A methionine on a helix of the target, a TPM domain-containing protein from Chitinophagales, offers a binder a long, flexible, hydrophobic side chain to gather around. Nearby runs the edge of a β-sheet, with backbone groups available for hydrogen bonding. The binder here is a 73-residue minibinder. Every complex described is a computer model, and every binding outcome is a prediction drawn from such models, not a measurement.

Target sequence: MAIPQTFLSSEDRELIVYAIREAEKQSPGEIRVYFERHCKIDPMGRAVQLFDKLKMNATAERSGILIYVAYIDHVFAIIGDEGINAKVPANFWDETKTVMQDFFQKGKFREGLVEGINLSGGQLSKFFTSGKLDKNEISDDIVMGDE

Starting binder sequence: MSEEELDDEVVRILREIYERNGGSEEIRRVFSERYGLSFSEVARLAARAFKRAGLRDDEEYEKILSLFGIYRI

Computed backbone of the complex, before any changes:
Amino acid sequence: MAIPQTFLSSEDRELIVYAIREAEKQSPGEIRVYFERHCKIDPMGRAVQLFDKLKMNATAERSGILIYVAYIDHVFAIIGDEGINAKVPANFWDETKTVMQDFFQKGKFREGLVEGINLSGGQLSKFFTSGKLDKNEISDDIVMGDE
Amino acid sequence: MSEEELDDEVVRILREIYERNGGSEEIRRVFSERYGLSFSEVARLAARAFKRAGLRDDEEYEKILSLFGIYRI
Repeated sequence: MAIPQTFLSSEDRELIVYAIREAEKQSPGEIRVYFERHCKIDPMGRAVQLFDKLKMNATAERSGILIYVAYIDHVFAIIGDEGINAKVPANFWDETKTVMQDFFQKGKFREGLVEGINLSGGQLSKFFTSGKLDKNEISDDIVMGDE
Repeated sequence: MSEEELDDEVVRILREIYERNGGSEEIRRVFSERYGLSFSEVARLAARAFKRAGLRDDEEYEKILSLFGIYRI
């Protein structure tokens, strides 16, 4: 009997997308998740690629957040663009990173993503004026790697 | 300044920022002001330095990664 090879089920992906959309109601940050088996190059080199992707997808509002997981290679990232980083303190991501890392270390990747996304939305609302934001929807909320 | 000297200088400054608990905004400010480098350009130069060194100090590499928001599980 074959075991499904997809690490995140379609239900898991639906829960992550739901969390993203709820978080985006609370803050101007548009959240994207990249999830893959392997970090195909050295992690610092991958960071350059992820920063370039985030920059390419920036809107005129320039509020992008990228979450990256390579679950076999045990690497993850939480990256805000310039618009985010200019308004938050240096240690802003520390709590979100710790929460996500704790779940990931237990193999609970969907749970870690959902909790990290929810926490990010709540934390960002403290630094941005949420009442004046126009809706800006991006269709690719989660990107599965190896593409 | 040679490419290798610049890459090594970038890593040295990043180490200093890490030791004083600096974050991504300090990286952006220091490297923009001093070298005209963007955040992603700094990451690229650091990556090149560590690749050339063969990741000889994995602990230092992980510290520098964390400045760019990259962590081990």

At the outset, the binder's Ala47, Tyr61, Ile64, Leu65 and Phe68 surround that methionine, the target's Met44. Binder residues 69 to 73 run alongside the target's sheet, making backbone hydrogen bonds with its Ile78, Phe76 and His74. Mutations always refer to the binder, and each trial is made on the working design, the best found so far, and compared with it.

The first trial is A43L. Ala43, on the binder's third helix, only grazes the target's Met44 and Val48. The variant is predicted to bind the target better. Leucine rests against both residues and also reaches the target's Ala47, so the longer hydrocarbon side chain probably fills space that a methyl group leaves empty. A43L enters the working design.

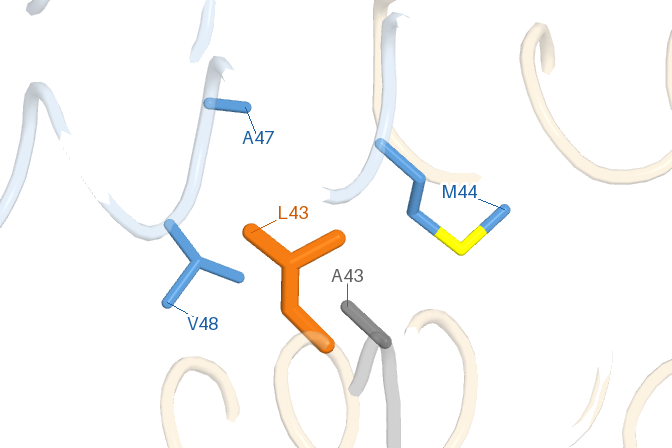
A43L beside the target's Met44, Ala47 and Val48, with the old side chain gray, the new one orange and target residues blue. Only one of the repeated predictions is pictured each time, with dashes for its possible hydrogen bonds; the text counts only contacts that most of the models share.

L43F/Y61F alters that leucine together with Tyr61, which lies against the target's Pro43 and Met44 and hydrogen-bonds to Asp42 and the Met44 backbone. What the pair does, in the model, is reduce binding sharply. Phe43 keeps the leucine's contacts and adds the target's Ile79, but Phe61 has no lasting contact. The missing hydroxyl or crowding by the new ring at 43 could be responsible. Neither mutation is kept.

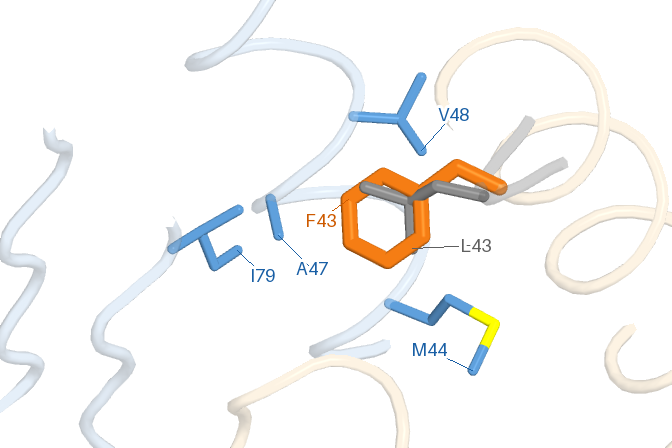
L43F with the target's Met44, Ala47, Val48 and Ile79.

Y71S falls on the binder's strand, where Tyr71 pairs with the backbone of the target's Phe76 and leans on the Phe76 and Lys97 side chains. In terms of predicted binding, it is a step backward. Serine preserves the contacts with Phe76 but cannot reach Lys97, which suggests that the ring contributes something beyond strand pairing. Tyrosine stays.

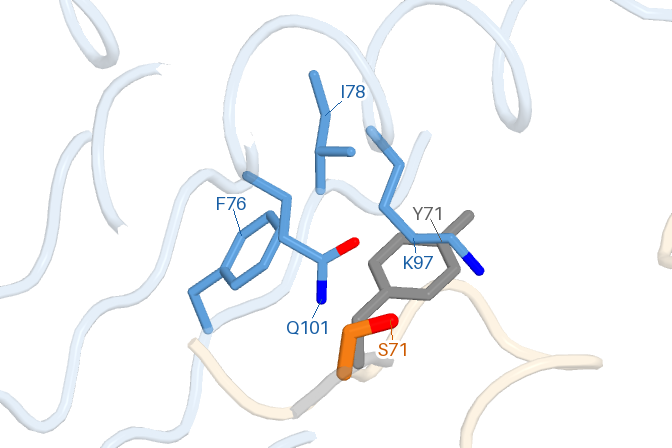
Y71S with the target's Phe76, Ile78, Lys97 and Gln101.

Y71F/I73V removes the hydroxyl from the same tyrosine and shortens Ile73, which nestles among the target's His74, Val75, Phe76, Phe104, Gln105 and Phe109. With this variant, binding is expected to fall far below that of the working design. Phe71 retains the tyrosine's contacts, whereas Val73 gains the target's Gln101 but loses Val75, Phe104, Gln105 and Phe109. An underfilled pocket is a plausible cause, although the mutations are not separated. Both are discarded.

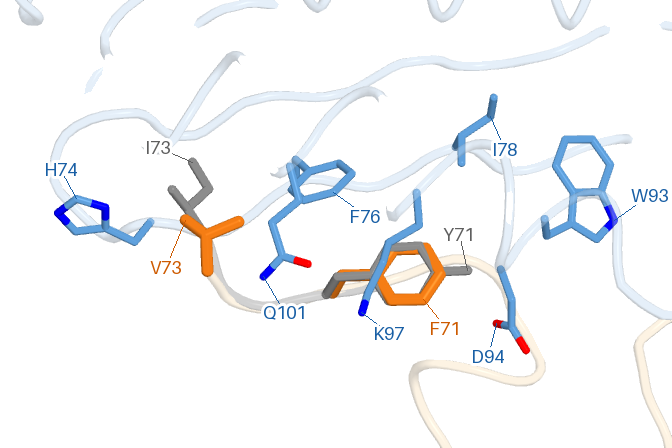
Y71F/I73V with target residues including His74, Phe76, Lys97 and Gln101.

G69P changes the glycine just before the binder's strand, whose backbone hydrogen-bonds to the target's Ile78. The variant is predicted to bind less well. The hydrogen bond survives, and proline adds contacts with the target's Ile78 and Ile79, while the binder's Arg28 and Phe39 lose their hold on the target's Glu82. The loop may need a backbone shape that comes most easily to glycine, which is retained.

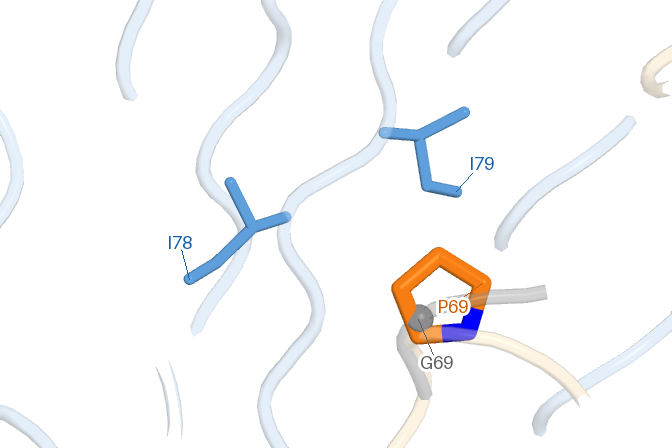
G69P with the target's Ile78 and Ile79.

S40M/R44A returns to the third helix. Ser40 brushes the target's Phe51 and Arg62, while Arg44 touches the target's Val48 and forms a salt bridge with Asp52. The computed effect is to strengthen binding. Met40 settles against Val48 and Phe51, and Ala44 still touches Val48, though the salt bridge is gone. Covering hydrophobic surface may be worth more here than an exposed charge pair, but the credit cannot be divided. Both mutations are carried forward.

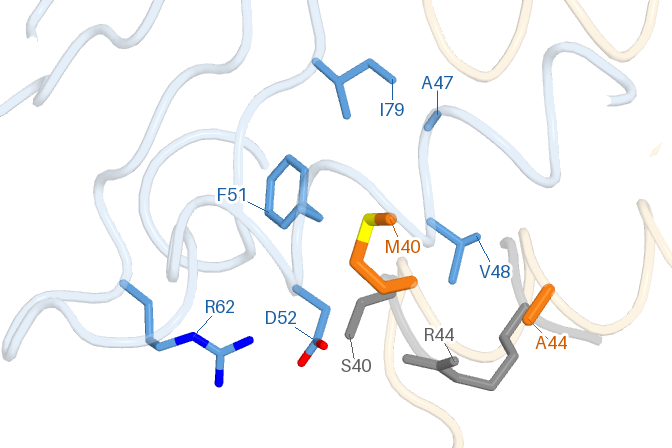
S40M/R44A with target residues including Val48, Phe51, Asp52 and Arg62.

I70V trims a strand residue that now touches the target's Pro43, Met44, Ala77 and Ile79. For predicted binding, this is a loss relative to the working design. Valine reaches only Ala77. Both side chains are β-branched and suit a strand, so the likely difference is reach: isoleucine's extra carbon lets it span the gap between the target's sheet and helix. Ile70 remains.

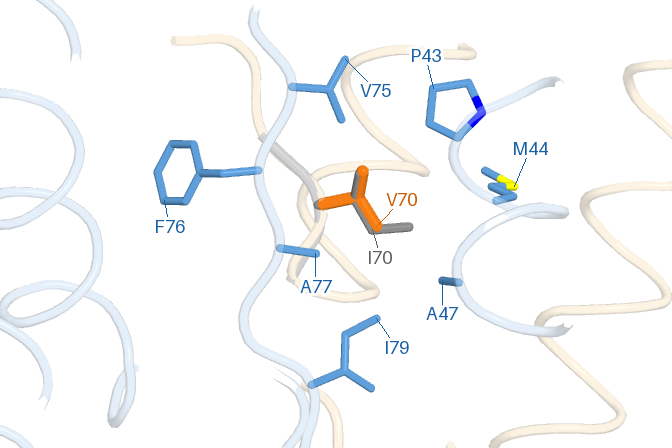
I70V with target residues including Pro43, Met44, Ala77 and Ile79.

D58E/Y71W lengthens Asp58, which has no persistent target contact, and enlarges Tyr71, still lying against the target's Phe76 and Lys97. With these mutations, binding is expected to increase. Glu58 also stays clear of the target, while Trp71 keeps the tyrosine's contacts and adds the target's Ala77 and Ile78. The broad indole ring, covering more of the sheet, is the likelier source of the gain, though it is not tested alone. Both join the working design.

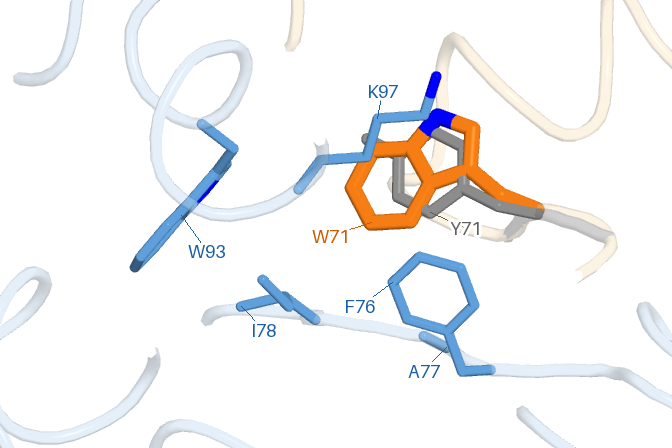
Y71W with the target's Phe76, Ala77, Ile78, Trp93 and Lys97.

G23K places a charge in the loop before the binder's second helix, where Gly23 makes only glancing contact with the target's Ala90. The variant is predicted to bind more weakly. Lysine forms a salt bridge with the target's Asp94, but the binder's Ser24 and Glu25 lose contacts with the target's Asn85 and Ala86. An exposed salt bridge perhaps cannot repay the disturbance to this turn. Glycine is kept.

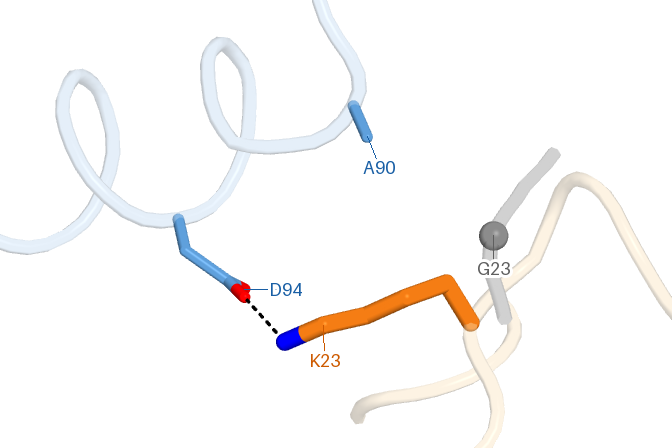
G23K with the target's Ala90 and Asp94.

R28Y replaces an arginine on the second helix that lies along the target's Glu82 and Ala86. Its modelled effect is to reduce binding. Tyrosine keeps these contacts and adds the target's Asn85, yet the binder's Ser24 and Glu25 again lose their contacts with Asn85 and Ala86. A flexible, positive side chain probably suits the neighborhood of acidic Glu82 better than a rigid ring. Arg28 stays.

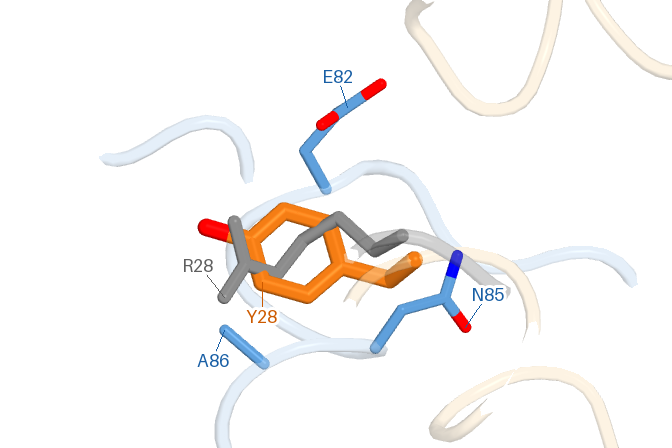
R28Y with the target's Glu82, Asn85 and Ala86.

F50L/Y61F alters two aromatic residues: Phe50 touches the target's Met44, and Tyr61 touches Pro43 and Met44. In predicted binding, the pair is a large step backward. Leu50 still meets Met44, but Phe61 holds only Pro43. Trimming both side chains may loosen the enclosure around the methionine, although their separate shares are unknown. The working design is unchanged.

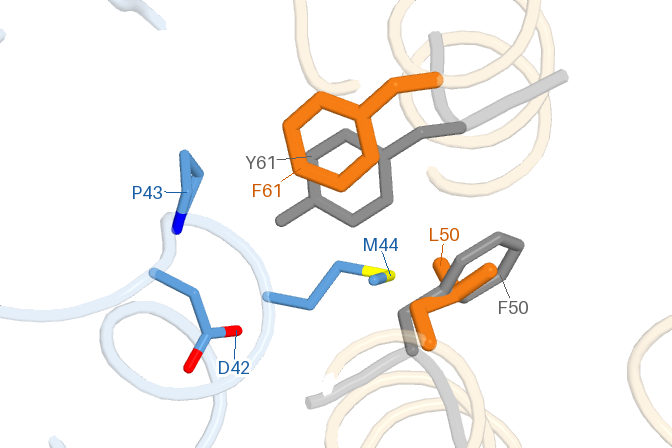
F50L/Y61F with the target's Asp42, Pro43 and Met44.

L65Q/R72Q introduces glutamine at Leu65, beside the target's Met44, and at Arg72, which touches the target's Val75 and hydrogen-bonds through its backbone to Gln101. With this variant, binding is expected to stay about level. Gln65 still reaches Met44, and Gln72 keeps the backbone bond while losing Val75. Both positions seem to tolerate a neutral polar side chain, but without a gain the mutations are not adopted.

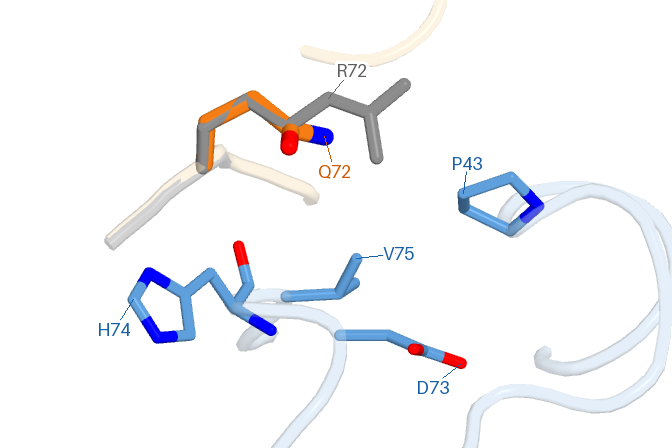
R72Q with the target's Pro43, Asp73, His74 and Val75.

Y61F/I73V combines changes to Tyr61, next to the target's Pro43 and Met44, and Ile73, in the pocket that includes the target's Phe104 and Phe109. The variant is predicted to bind worse. Phe61 keeps both of the tyrosine's partners this time, while Val73 again trades the target's Val75, Phe104, Gln105 and Phe109 for Gln101. The contacts point toward the shortened residue 73, without clearing Y61F. Neither is retained.

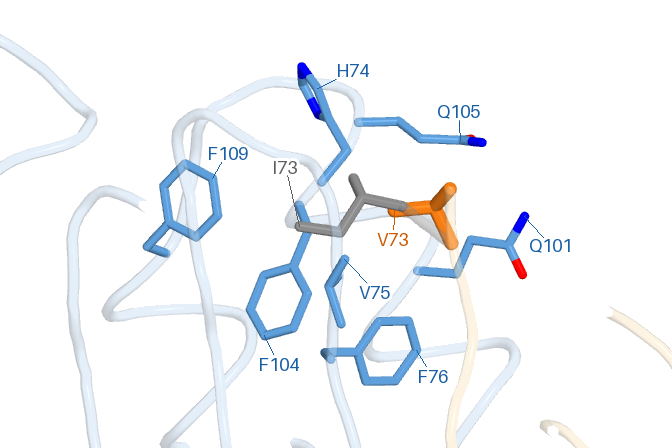
I73V with target residues including His74, Phe76, Gln101, Phe104 and Phe109.

Y61D/R72A puts an acid in place of the ring beside the target's Pro43 and Met44, and truncates the arginine that meets the target's Val75 and Gln101. What this does to predicted binding is cut it severely. Asp61 makes no stable contact, and the binder shifts so that Ala72 pairs with the target's Phe76, formerly the partner of Trp71, and touches Lys97. A small charged residue is probably a poor cover for proline and methionine, though R72A may also contribute. Both are dropped.

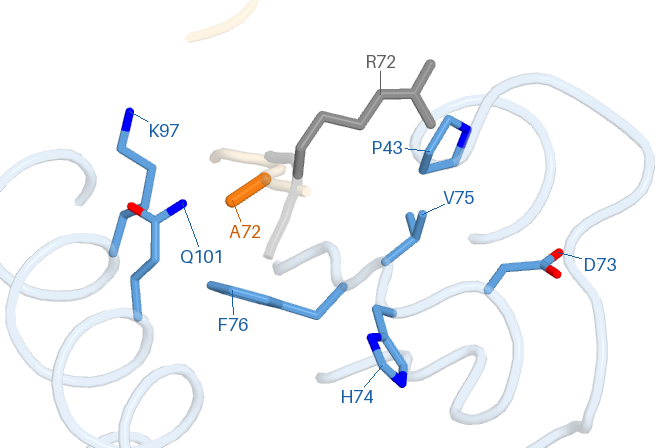
R72A with target residues including Val75, Phe76, Lys97 and Gln101.

M40H/F68Y changes Met40, which lies on the target's Val48 and Phe51, and Phe68, now only skimming the target's Ile78 and Ile79. In terms of computed binding, it is a setback. His40 and Tyr68 both touch Phe51, but position 40 loses Val48, and the binder's Ile70 loses the target's Pro43 and Ile79. More polar rings may fit this hydrophobic patch less well. The pair is set aside.

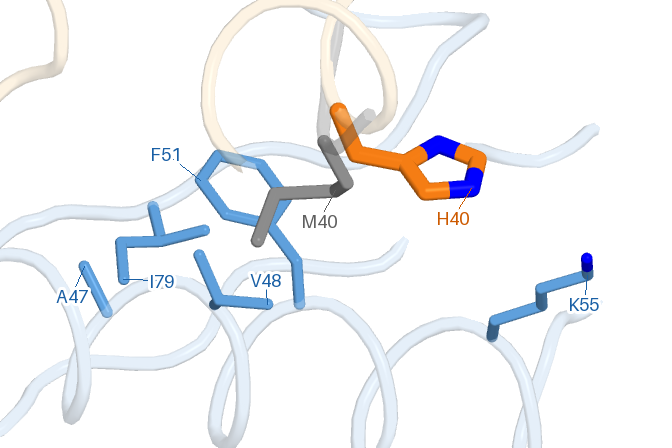
M40H with target residues including Val48, Phe51 and Ile79.

G69Y adds a large side chain to the glycine that hydrogen-bonds with the target's Ile78 backbone. With this mutation, binding is expected to decrease. Tyrosine keeps the bond and reaches the target's Trp93, but the binder's Ser24 and Glu25 lose contacts with the target's Asn85 and Ala86. As with proline, added contact brings no predicted benefit, consistent with a need for glycine's flexibility or small size. Gly69 remains.

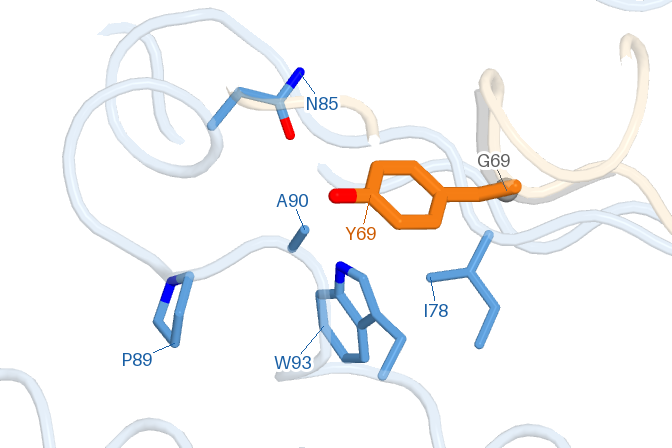
G69Y with target residues including Ile78, Asn85 and Trp93.

W71G removes the side chain that covers the target's Phe76, Ala77, Ile78 and Lys97. The variant is predicted to bind less tightly. Only the backbone hydrogen bond to Phe76 is left at this position, and the binder's Ile73 loses the target's Val75. Together with Y71S, this suggests that strand pairing needs the support of a large side chain. Tryptophan is kept.

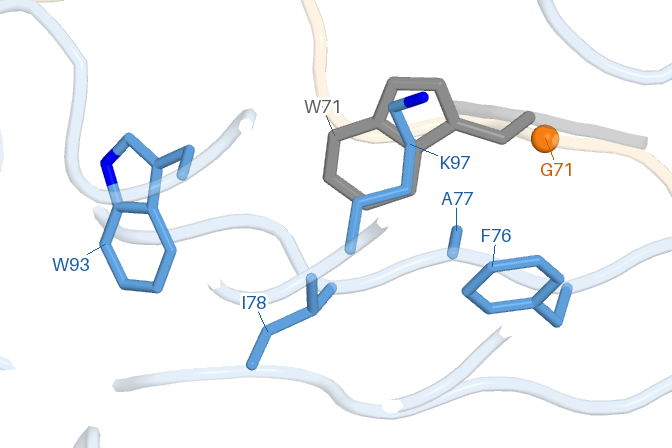
W71G with the target's Phe76, Ala77, Ile78, Trp93 and Lys97.

L43Q/R72Q puts glutamine at Leu43, against the target's Met44 and Val48, and at Arg72, beside the target's Val75 and Gln101. The modelled effect is a steep drop in binding. The binder can no longer be placed reliably, so there are no new contacts to interpret. Since R72Q is tolerated alongside L65Q, suspicion falls on L43Q, which would push a polar amide into a hydrophobic patch. Neither is adopted.

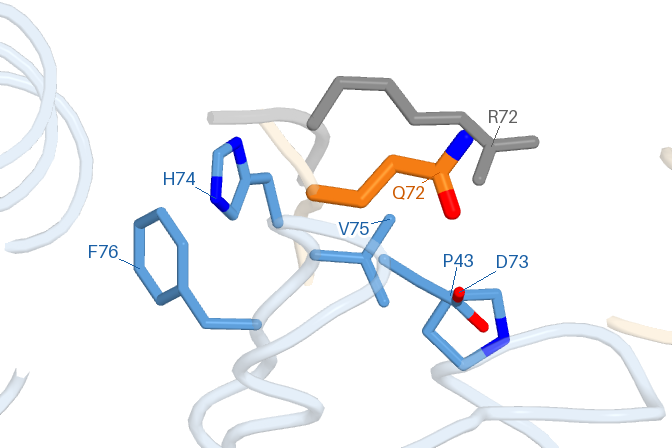
R72Q with the target's Pro43, Asp73, His74, Val75 and Phe76.

The best design overall carries S40M/A43L/R44A/D58E/Y71W. It is predicted to bind far better than the starting design, and its interface is modelled with confidence.

Final binder sequence: MSEEELDDEVVRILREIYERNGGSEEIRRVFSERYGLSFMEVLALAARAFKRAGLRDEEEYEKILSLFGIWRI

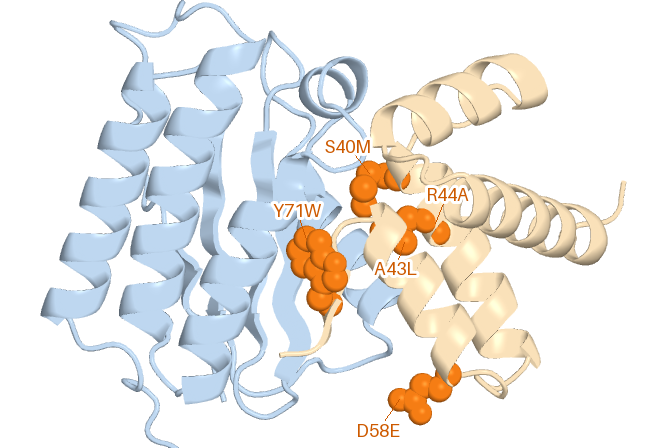
The final complex, with the target pale blue, the binder pale orange and side chains that differ from the start shown as orange spheres.

Against this target, the predictions favor hydrophobic cover over the helix bearing Met44, joined to a well-fitted strand along the sheet. On the helical side, that means leucine at binder position 43, methionine at 40 together with alanine at 44, and the rings of Phe50 and Tyr61. Every variant lacking Tyr61 fares worse, although each carries a second mutation. Along the strand, the predictions favor glycine at 69, isoleucine at 70 to bridge sheet and helix, a large aromatic at 71, with tryptophan in the best design, and isoleucine at 73 to reach the target's Phe104 and Phe109. At the rim, binder Gly23 and Arg28 are preferred to the replacements tried, while positions 65 and 72 accept glutamine.

The models argue against shortening the strand's hydrophobic side chains, putting polar groups at binder positions 40 and 43 or an acid at 61, and replacing the loop glycines to gain a contact. A new contact appears to help only when the surrounding interface can accommodate it.